Researcher: The target is a prophage protein from Bacteroidota: MKNIYCSLFGHDYKVSKNVTYHVKEYKCKNCKTEMTIDGDGKFIPLTPKFKEINRVLNRVHNKRLEKGQKLFMIDL

The starting antibody Fv, numbered sequentially along each chain, is: VH: QVQLQESGPGLVKPSQTLSLTCSFSGFSLTNPLIKIGWIRQPSGKGLEWLAYINARDETAYNPSLKSRLTISKDTSKNQVSLKITSVTAADTAVYFCARVTFDSFNYWGQGTLVTVSS VL: DIQMTQSTSSLSASVGDRVTITCRASQRVDSDLAWYQQKPGKAVKLLIYYVKYNPSGVPSRFSGSGSGTDYTLTISSLQQEDFATYFCQQHESDIYTFGQGTKLEIK

Modeller: All structures and binding effects here come from computer predictions, not measurements.

Researcher: The first round is heavy-chain P32T, in CDR-H1, where the proline rests against target H22. What happens?

Modeller: Predicted affinity decreases sharply, and the threonine variant cannot be placed reliably on the target. Proline may both supply a contact and hold the loop in shape, so it stays.

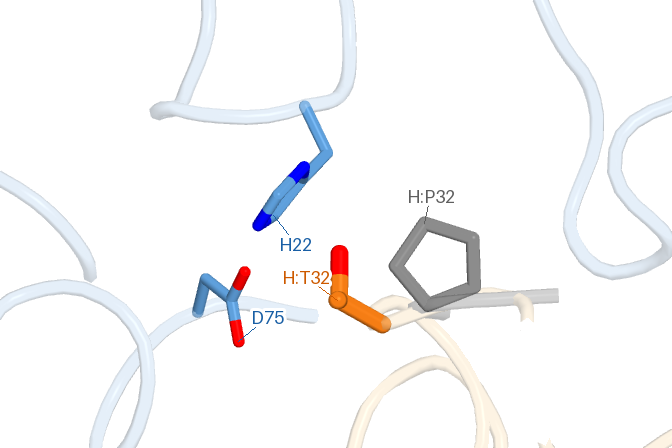
Heavy-chain P32T near target H22 and D75, with the old side chain gray, the new one orange and target residues blue. In every panel, a dashed line is a polar contact in that particular model; only those that persist from model to model count as bonds in the text.

Researcher: Heavy-chain D103, in CDR-H3, forms a salt bridge with target R64. What does D103W do?

Modeller: Predicted affinity is about the same, so aspartate stays. Tryptophan lies against target D38, G39 and F50, while heavy-chain L33 loses target L76 and light-chain D32 loses its bridge to target K63. The new packing may roughly offset the lost contacts.

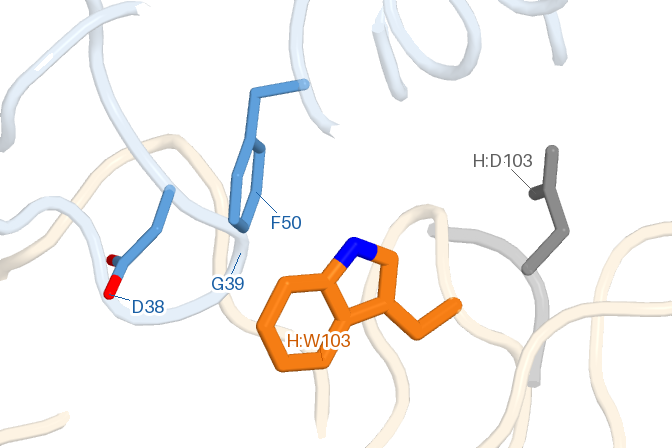
Heavy-chain D103W with target D38, G39 and F50, the old binder laid onto the new pose.

Researcher: What about heavy-chain T59L? This CDR-H2 threonine has no consistent contact with the target.

Modeller: The modelled interaction gets weaker, and the binding geometry is uncertain. Contacts don't explain the loss, though threonine may help support the local structure.

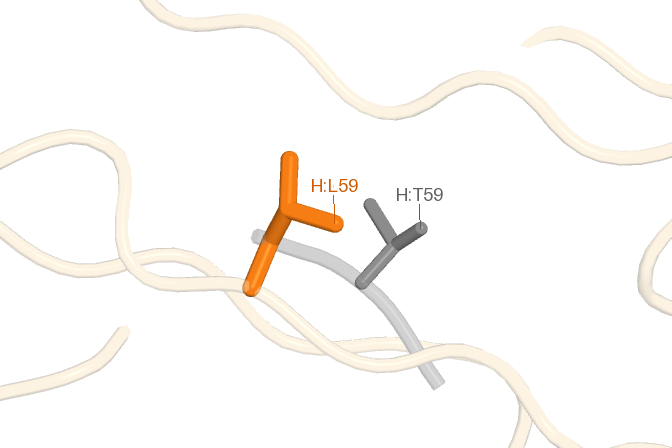
Heavy-chain T59L, with no target residue close enough to draw.

Researcher: Heavy-chain L33, in CDR-H1, nestles against target H22, V23 and L76. How does L33H fare?

Modeller: It is expected to be a much weaker binder, with no dependable picture of the complex. The polar imidazole probably suits this largely hydrophobic patch less well than leucine does.

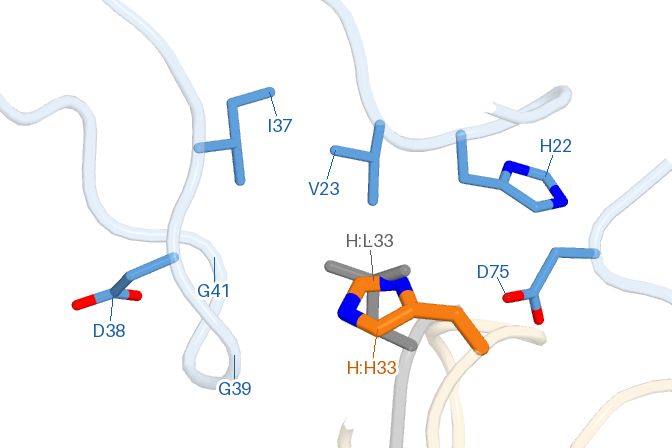
Heavy-chain L33H among target residues including H22, V23, I37 and G39.

Researcher: In CDR-L2, light-chain Y53 lies along target E52, I53 and V56. What follows from Y53E?

Modeller: The modelled interaction gets far weaker, and no trustworthy arrangement emerges. Likely causes are the loss of a ring covering the target helix and the arrival of a negative charge beside target E52.

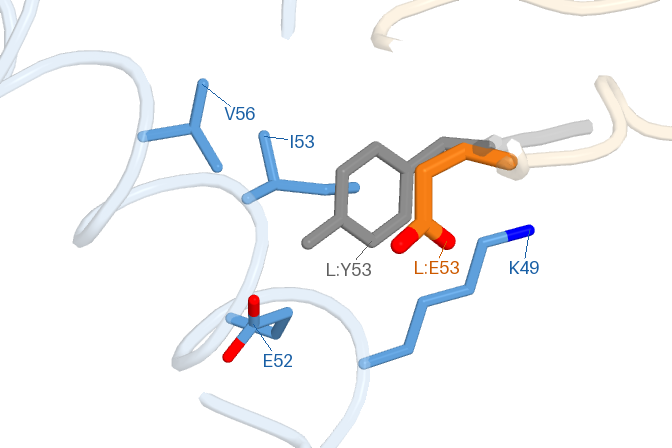
Light-chain Y53E beside target K49, E52, I53 and V56.

Researcher: Heavy-chain R56H replaces a CDR-H2 arginine that makes a salt bridge with target D75. What is the result?

Modeller: Predicted affinity decreases. The new contacts are unresolved, but histidine is shorter and mostly uncharged, so it probably cannot maintain that bridge.

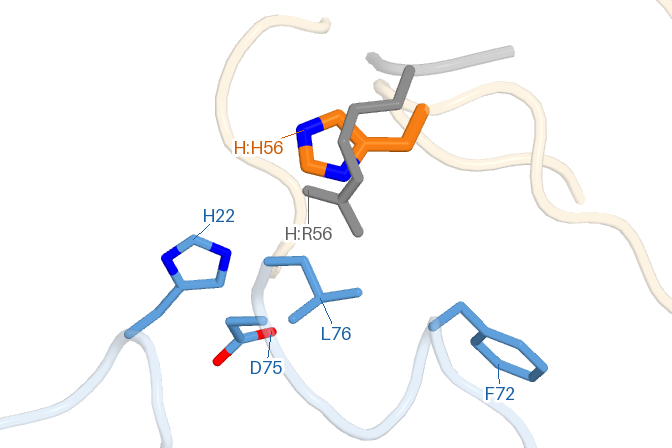
Heavy-chain R56H with target H22, F72, D75 and L76.

Researcher: Light-chain E92, in CDR-L3, forms salt bridges with target K63 and K67. How does E92Q compare?

Modeller: There is a large decrease in predicted affinity, and the variant's placement is unreliable. Glutamine cannot form those salt bridges, but without a credible structure, the cause of so large a drop remains unclear.

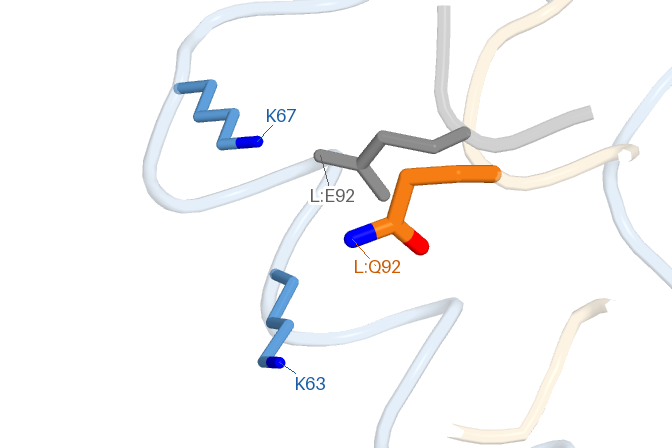
Light-chain E92Q with target K63 and K67.

Researcher: Back at heavy-chain R56, the partner of target D75, what does R56Y give?

Modeller: This variant is expected to be a weaker binder, and how it sits is uncertain. Neither histidine nor tyrosine substitutes for arginine, which suggests that its reach and positive charge matter. The starting sequence remains the best design so far.

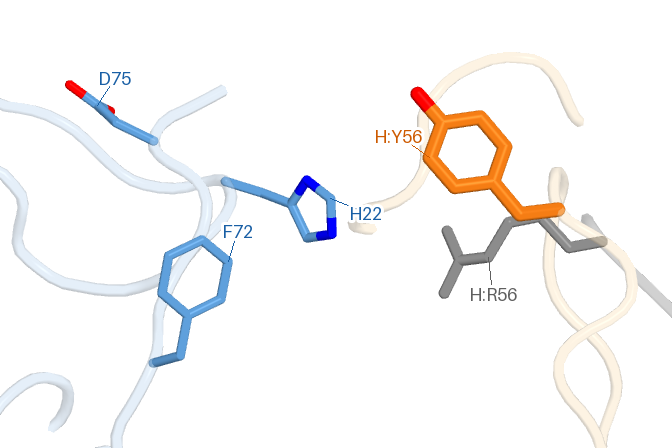
Heavy-chain R56Y near target H22, F72 and D75.

Researcher: Light-chain Y53F removes the hydroxyl from the ring touching target E52, I53 and V56. What happens?

Modeller: The modelled interaction gets stronger, and this becomes the best design so far. Phenylalanine touches the same three residues. Taken with the glutamate result, this suggests that the ring does the useful work, while the hydroxyl may be costly to bury against the helix.

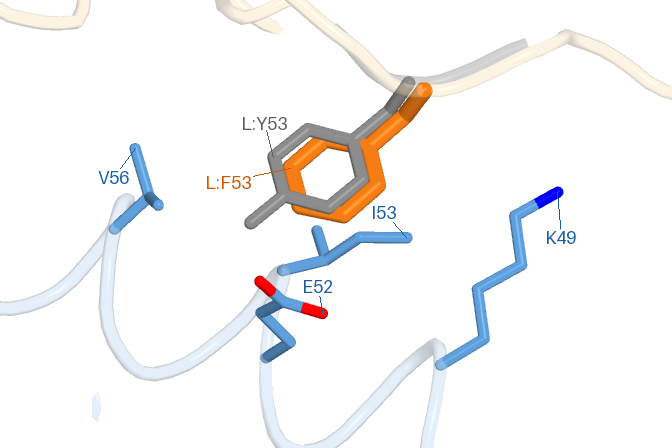
Light-chain Y53F beside target K49, E52, I53 and V56.

Researcher: With that carried forward, what about light-chain N54Y? This CDR-L2 asparagine has a backbone hydrogen bond with target K49.

Modeller: Predicted affinity decreases, so asparagine stays. The backbone bond survives, but elsewhere heavy-chain F102 loses contact with target V23. The larger side chain may shift how the antibody sits.

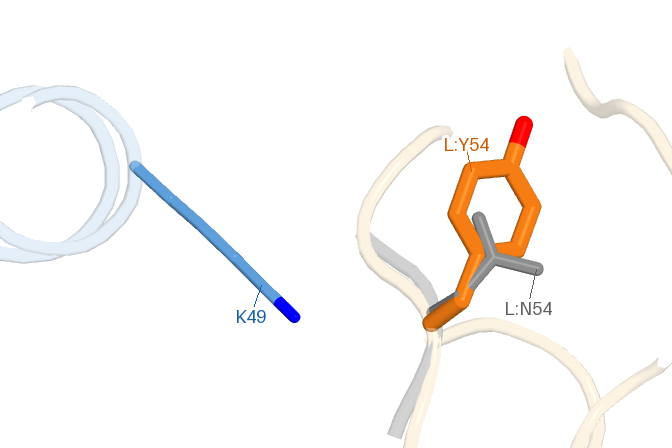
Light-chain N54Y with target K49.

Researcher: In the best design so far, light-chain D30 of CDR-L1 forms a salt bridge with target K63. What does D30P do?

Modeller: The modelled interaction is essentially unchanged, and the replacement is not kept. A backbone hydrogen bond to target K63 takes the place of the bridge and may compensate for it.

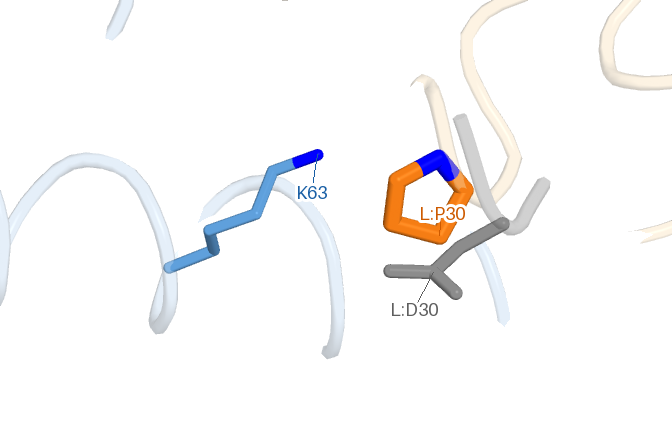
Light-chain D30P with target K63.

Researcher: Heavy-chain N54, in CDR-H2, only grazes target F72. How does N54L fare?

Modeller: A weaker binder is expected, so it is set aside. Leucine makes just as little contact with target F72, and heavy-chain F102 loses its packing against target V23. The added hydrophobic surface seems to find no partner and may disturb nearby loops.

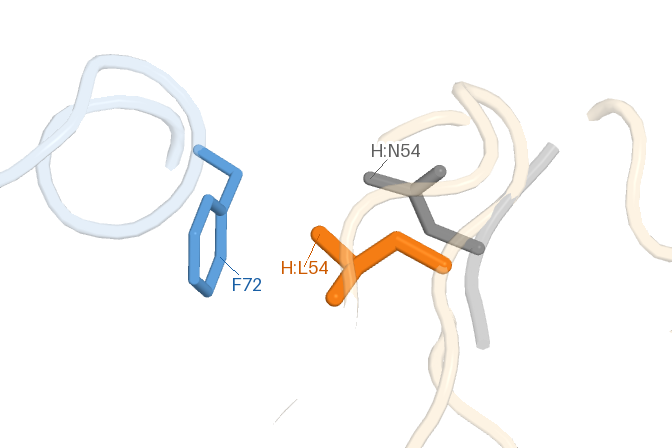
Heavy-chain N54L near target F72.

Researcher: Light-chain H91, in CDR-L3, has a backbone hydrogen bond with target R64. What about H91S?

Modeller: Predicted affinity holds about level, and histidine stays. Serine keeps the same bond, plausibly because a backbone contact depends little on the side chain.

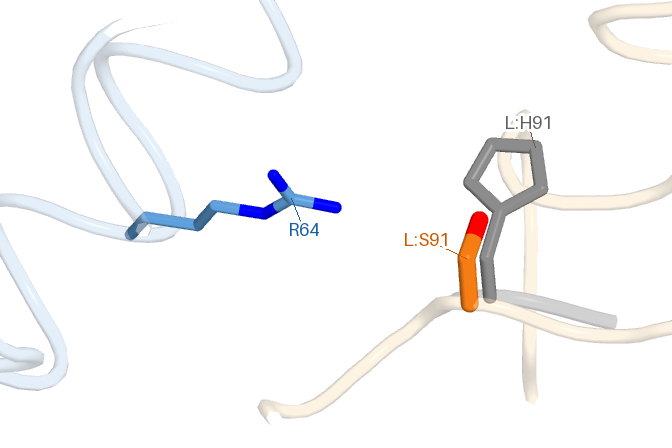
Light-chain H91S with target R64.

Researcher: Heavy-chain E58, in CDR-H2, leans on target F72 and sits near the like charge of target D75. What does E58M change?

Modeller: It is expected to bind about as well and is not carried forward. Methionine contacts target L71 instead. Removing the charge and exchanging one packing partner for another apparently brings no net benefit.

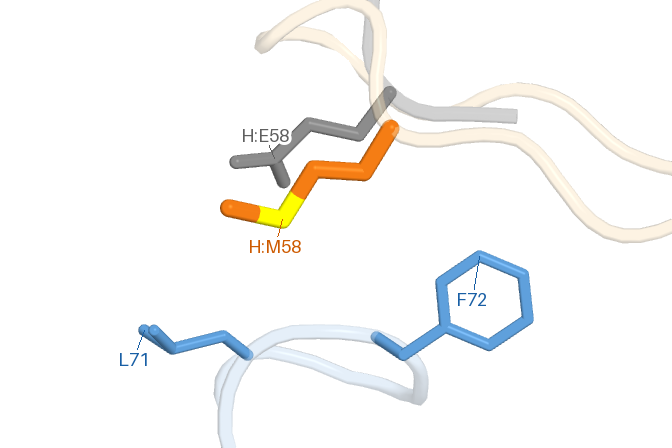
Heavy-chain E58M with target L71 and F72.

Researcher: And heavy-chain E58S, which puts a small polar residue in place of that glutamate by target F72 and D75?

Modeller: Predicted affinity again hardly moves, so glutamate stays. Serine only brushes target F72, while heavy-chain K35 gains a salt bridge with target D75. Better charge pairing may balance the reduced packing.

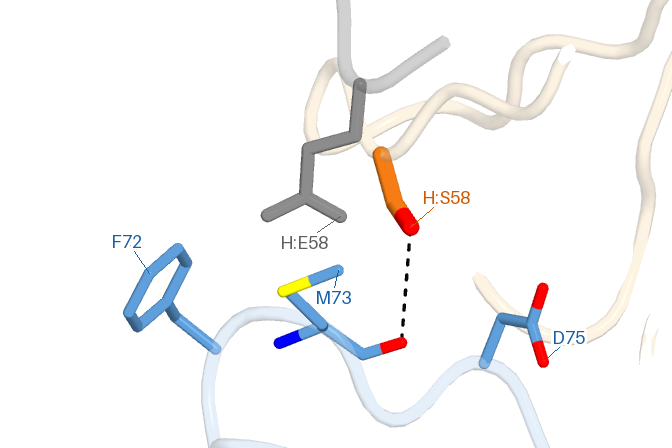
Heavy-chain E58S with target F72, M73 and D75.

Researcher: Light-chain S31, in CDR-L1, hydrogen-bonds to target R59. How does S31D compare?

Modeller: Predicted affinity increases, making this the best design so far. Aspartate forms a salt bridge with target R59 and also fits against target V56 and V60. A short acidic side chain probably suits this spot because it can pair with the arginine while lying close to the helix.

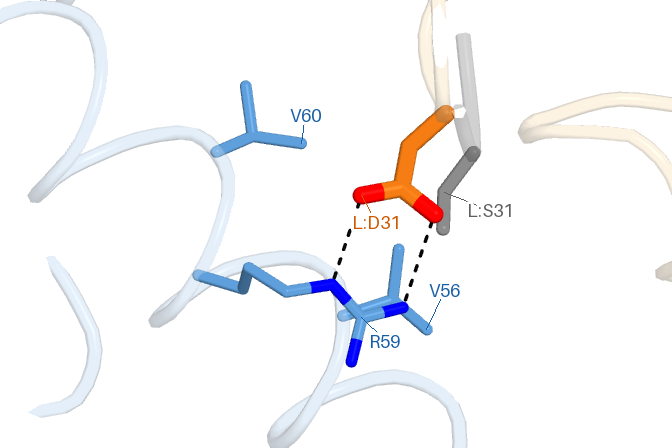
Light-chain S31D with target V56, R59 and V60.

Researcher: On that background, light-chain E92R reverses the charge that pairs with target K63 and K67. What happens in this round?

Modeller: The modelled interaction stays about as strong, and glutamate is retained. Arginine sits close to both positive lysines. Elsewhere, heavy-chain K35 gains packing and heavy-chain N54 a hydrogen bond with target D75, although heavy-chain E58 also comes near that like charge. These gains may offset the lost bridges. The contacts don't explain why glutamine fares so much worse, and the two replacements are made on different backgrounds.

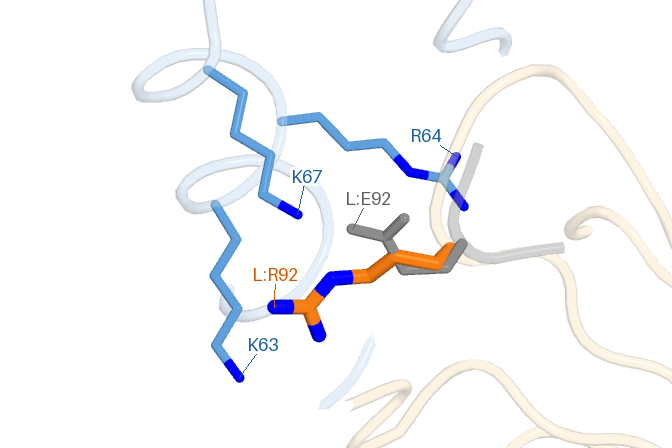
Light-chain E92R with target K63, R64 and K67.

Researcher: Light-chain D94, in CDR-L3, now rests against target M73. What does D94E do?

Modeller: There is no appreciable change in predicted affinity, so aspartate stays. Glutamate keeps the charge and the contact with target M73, and its extra length seems to add nothing.

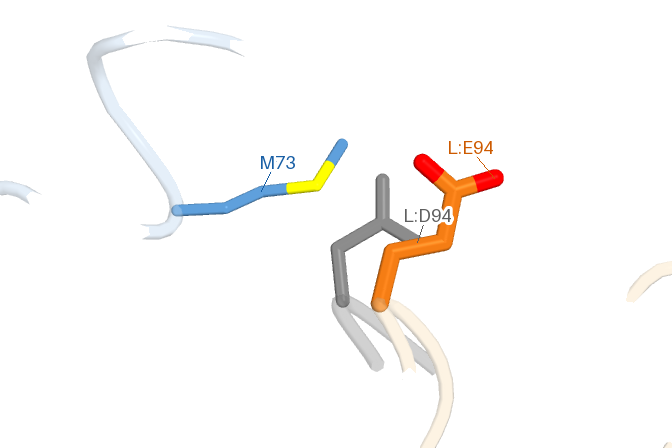
Light-chain D94E with target M73.

Researcher: Which design comes out best overall?

Modeller: The one carrying light-chain S31D/Y53F: VH: QVQLQESGPGLVKPSQTLSLTCSFSGFSLTNPLIKIGWIRQPSGKGLEWLAYINARDETAYNPSLKSRLTISKDTSKNQVSLKITSVTAADTAVYFCARVTFDSFNYWGQGTLVTVSS VL: DIQMTQSTSSLSASVGDRVTITCRASQRVDDDLAWYQQKPGKAVKLLIYYVKFNPSGVPSRFSGSGSGTDYTLTISSLQQEDFATYFCQQHESDIYTFGQGTKLEIK

It is expected to be a much stronger binder than the starting design, with moderate confidence in the predicted interface.

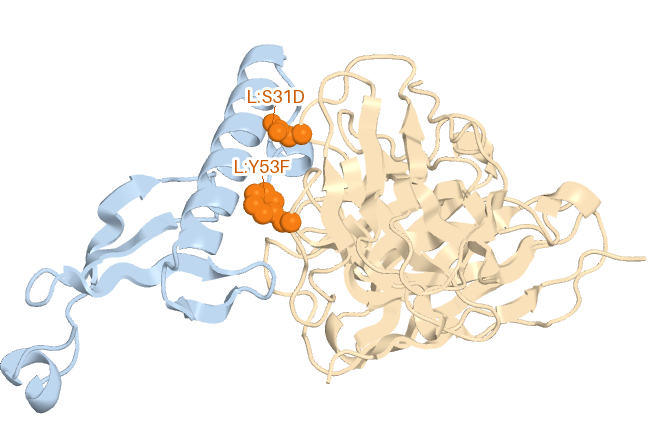
The whole final complex, with the target pale blue, the binder pale orange and the light-chain S31D/Y53F side chains as orange spheres.

Researcher: What does this target want from a binder?

Modeller: Along the target helix, the predictions favor aromatic packing next to acidic side chains. Light-chain Y49, Y50 and F53 cover target I53, V56, L57 and V60, with phenylalanine preferred to tyrosine at light-chain 53. Aspartate at light-chain 31 pairs with target R59. Light-chain D30, D32 and E92 and heavy-chain D103 meet target K63, R64 and K67, though several of those bridges can be traded for other contacts.

On the heavy chain, the predictions favor proline at 32 and leucine at 33 around target H22, and arginine at 56 opposite target D75. Heavy-chain R99 pairs with target D40, and heavy-chain F102 lies against target V23, G39, L57 and L76, but neither position is tested by a replacement.

The predictions argue against threonine at heavy-chain 32, histidine at heavy-chain 33, rings at heavy-chain 56, glutamate at light-chain 53 and glutamine at light-chain 92. They also favor keeping small polar residues at heavy-chain 54 and 59 and light-chain 54, where bulkier, more hydrophobic side chains weaken the modelled interaction.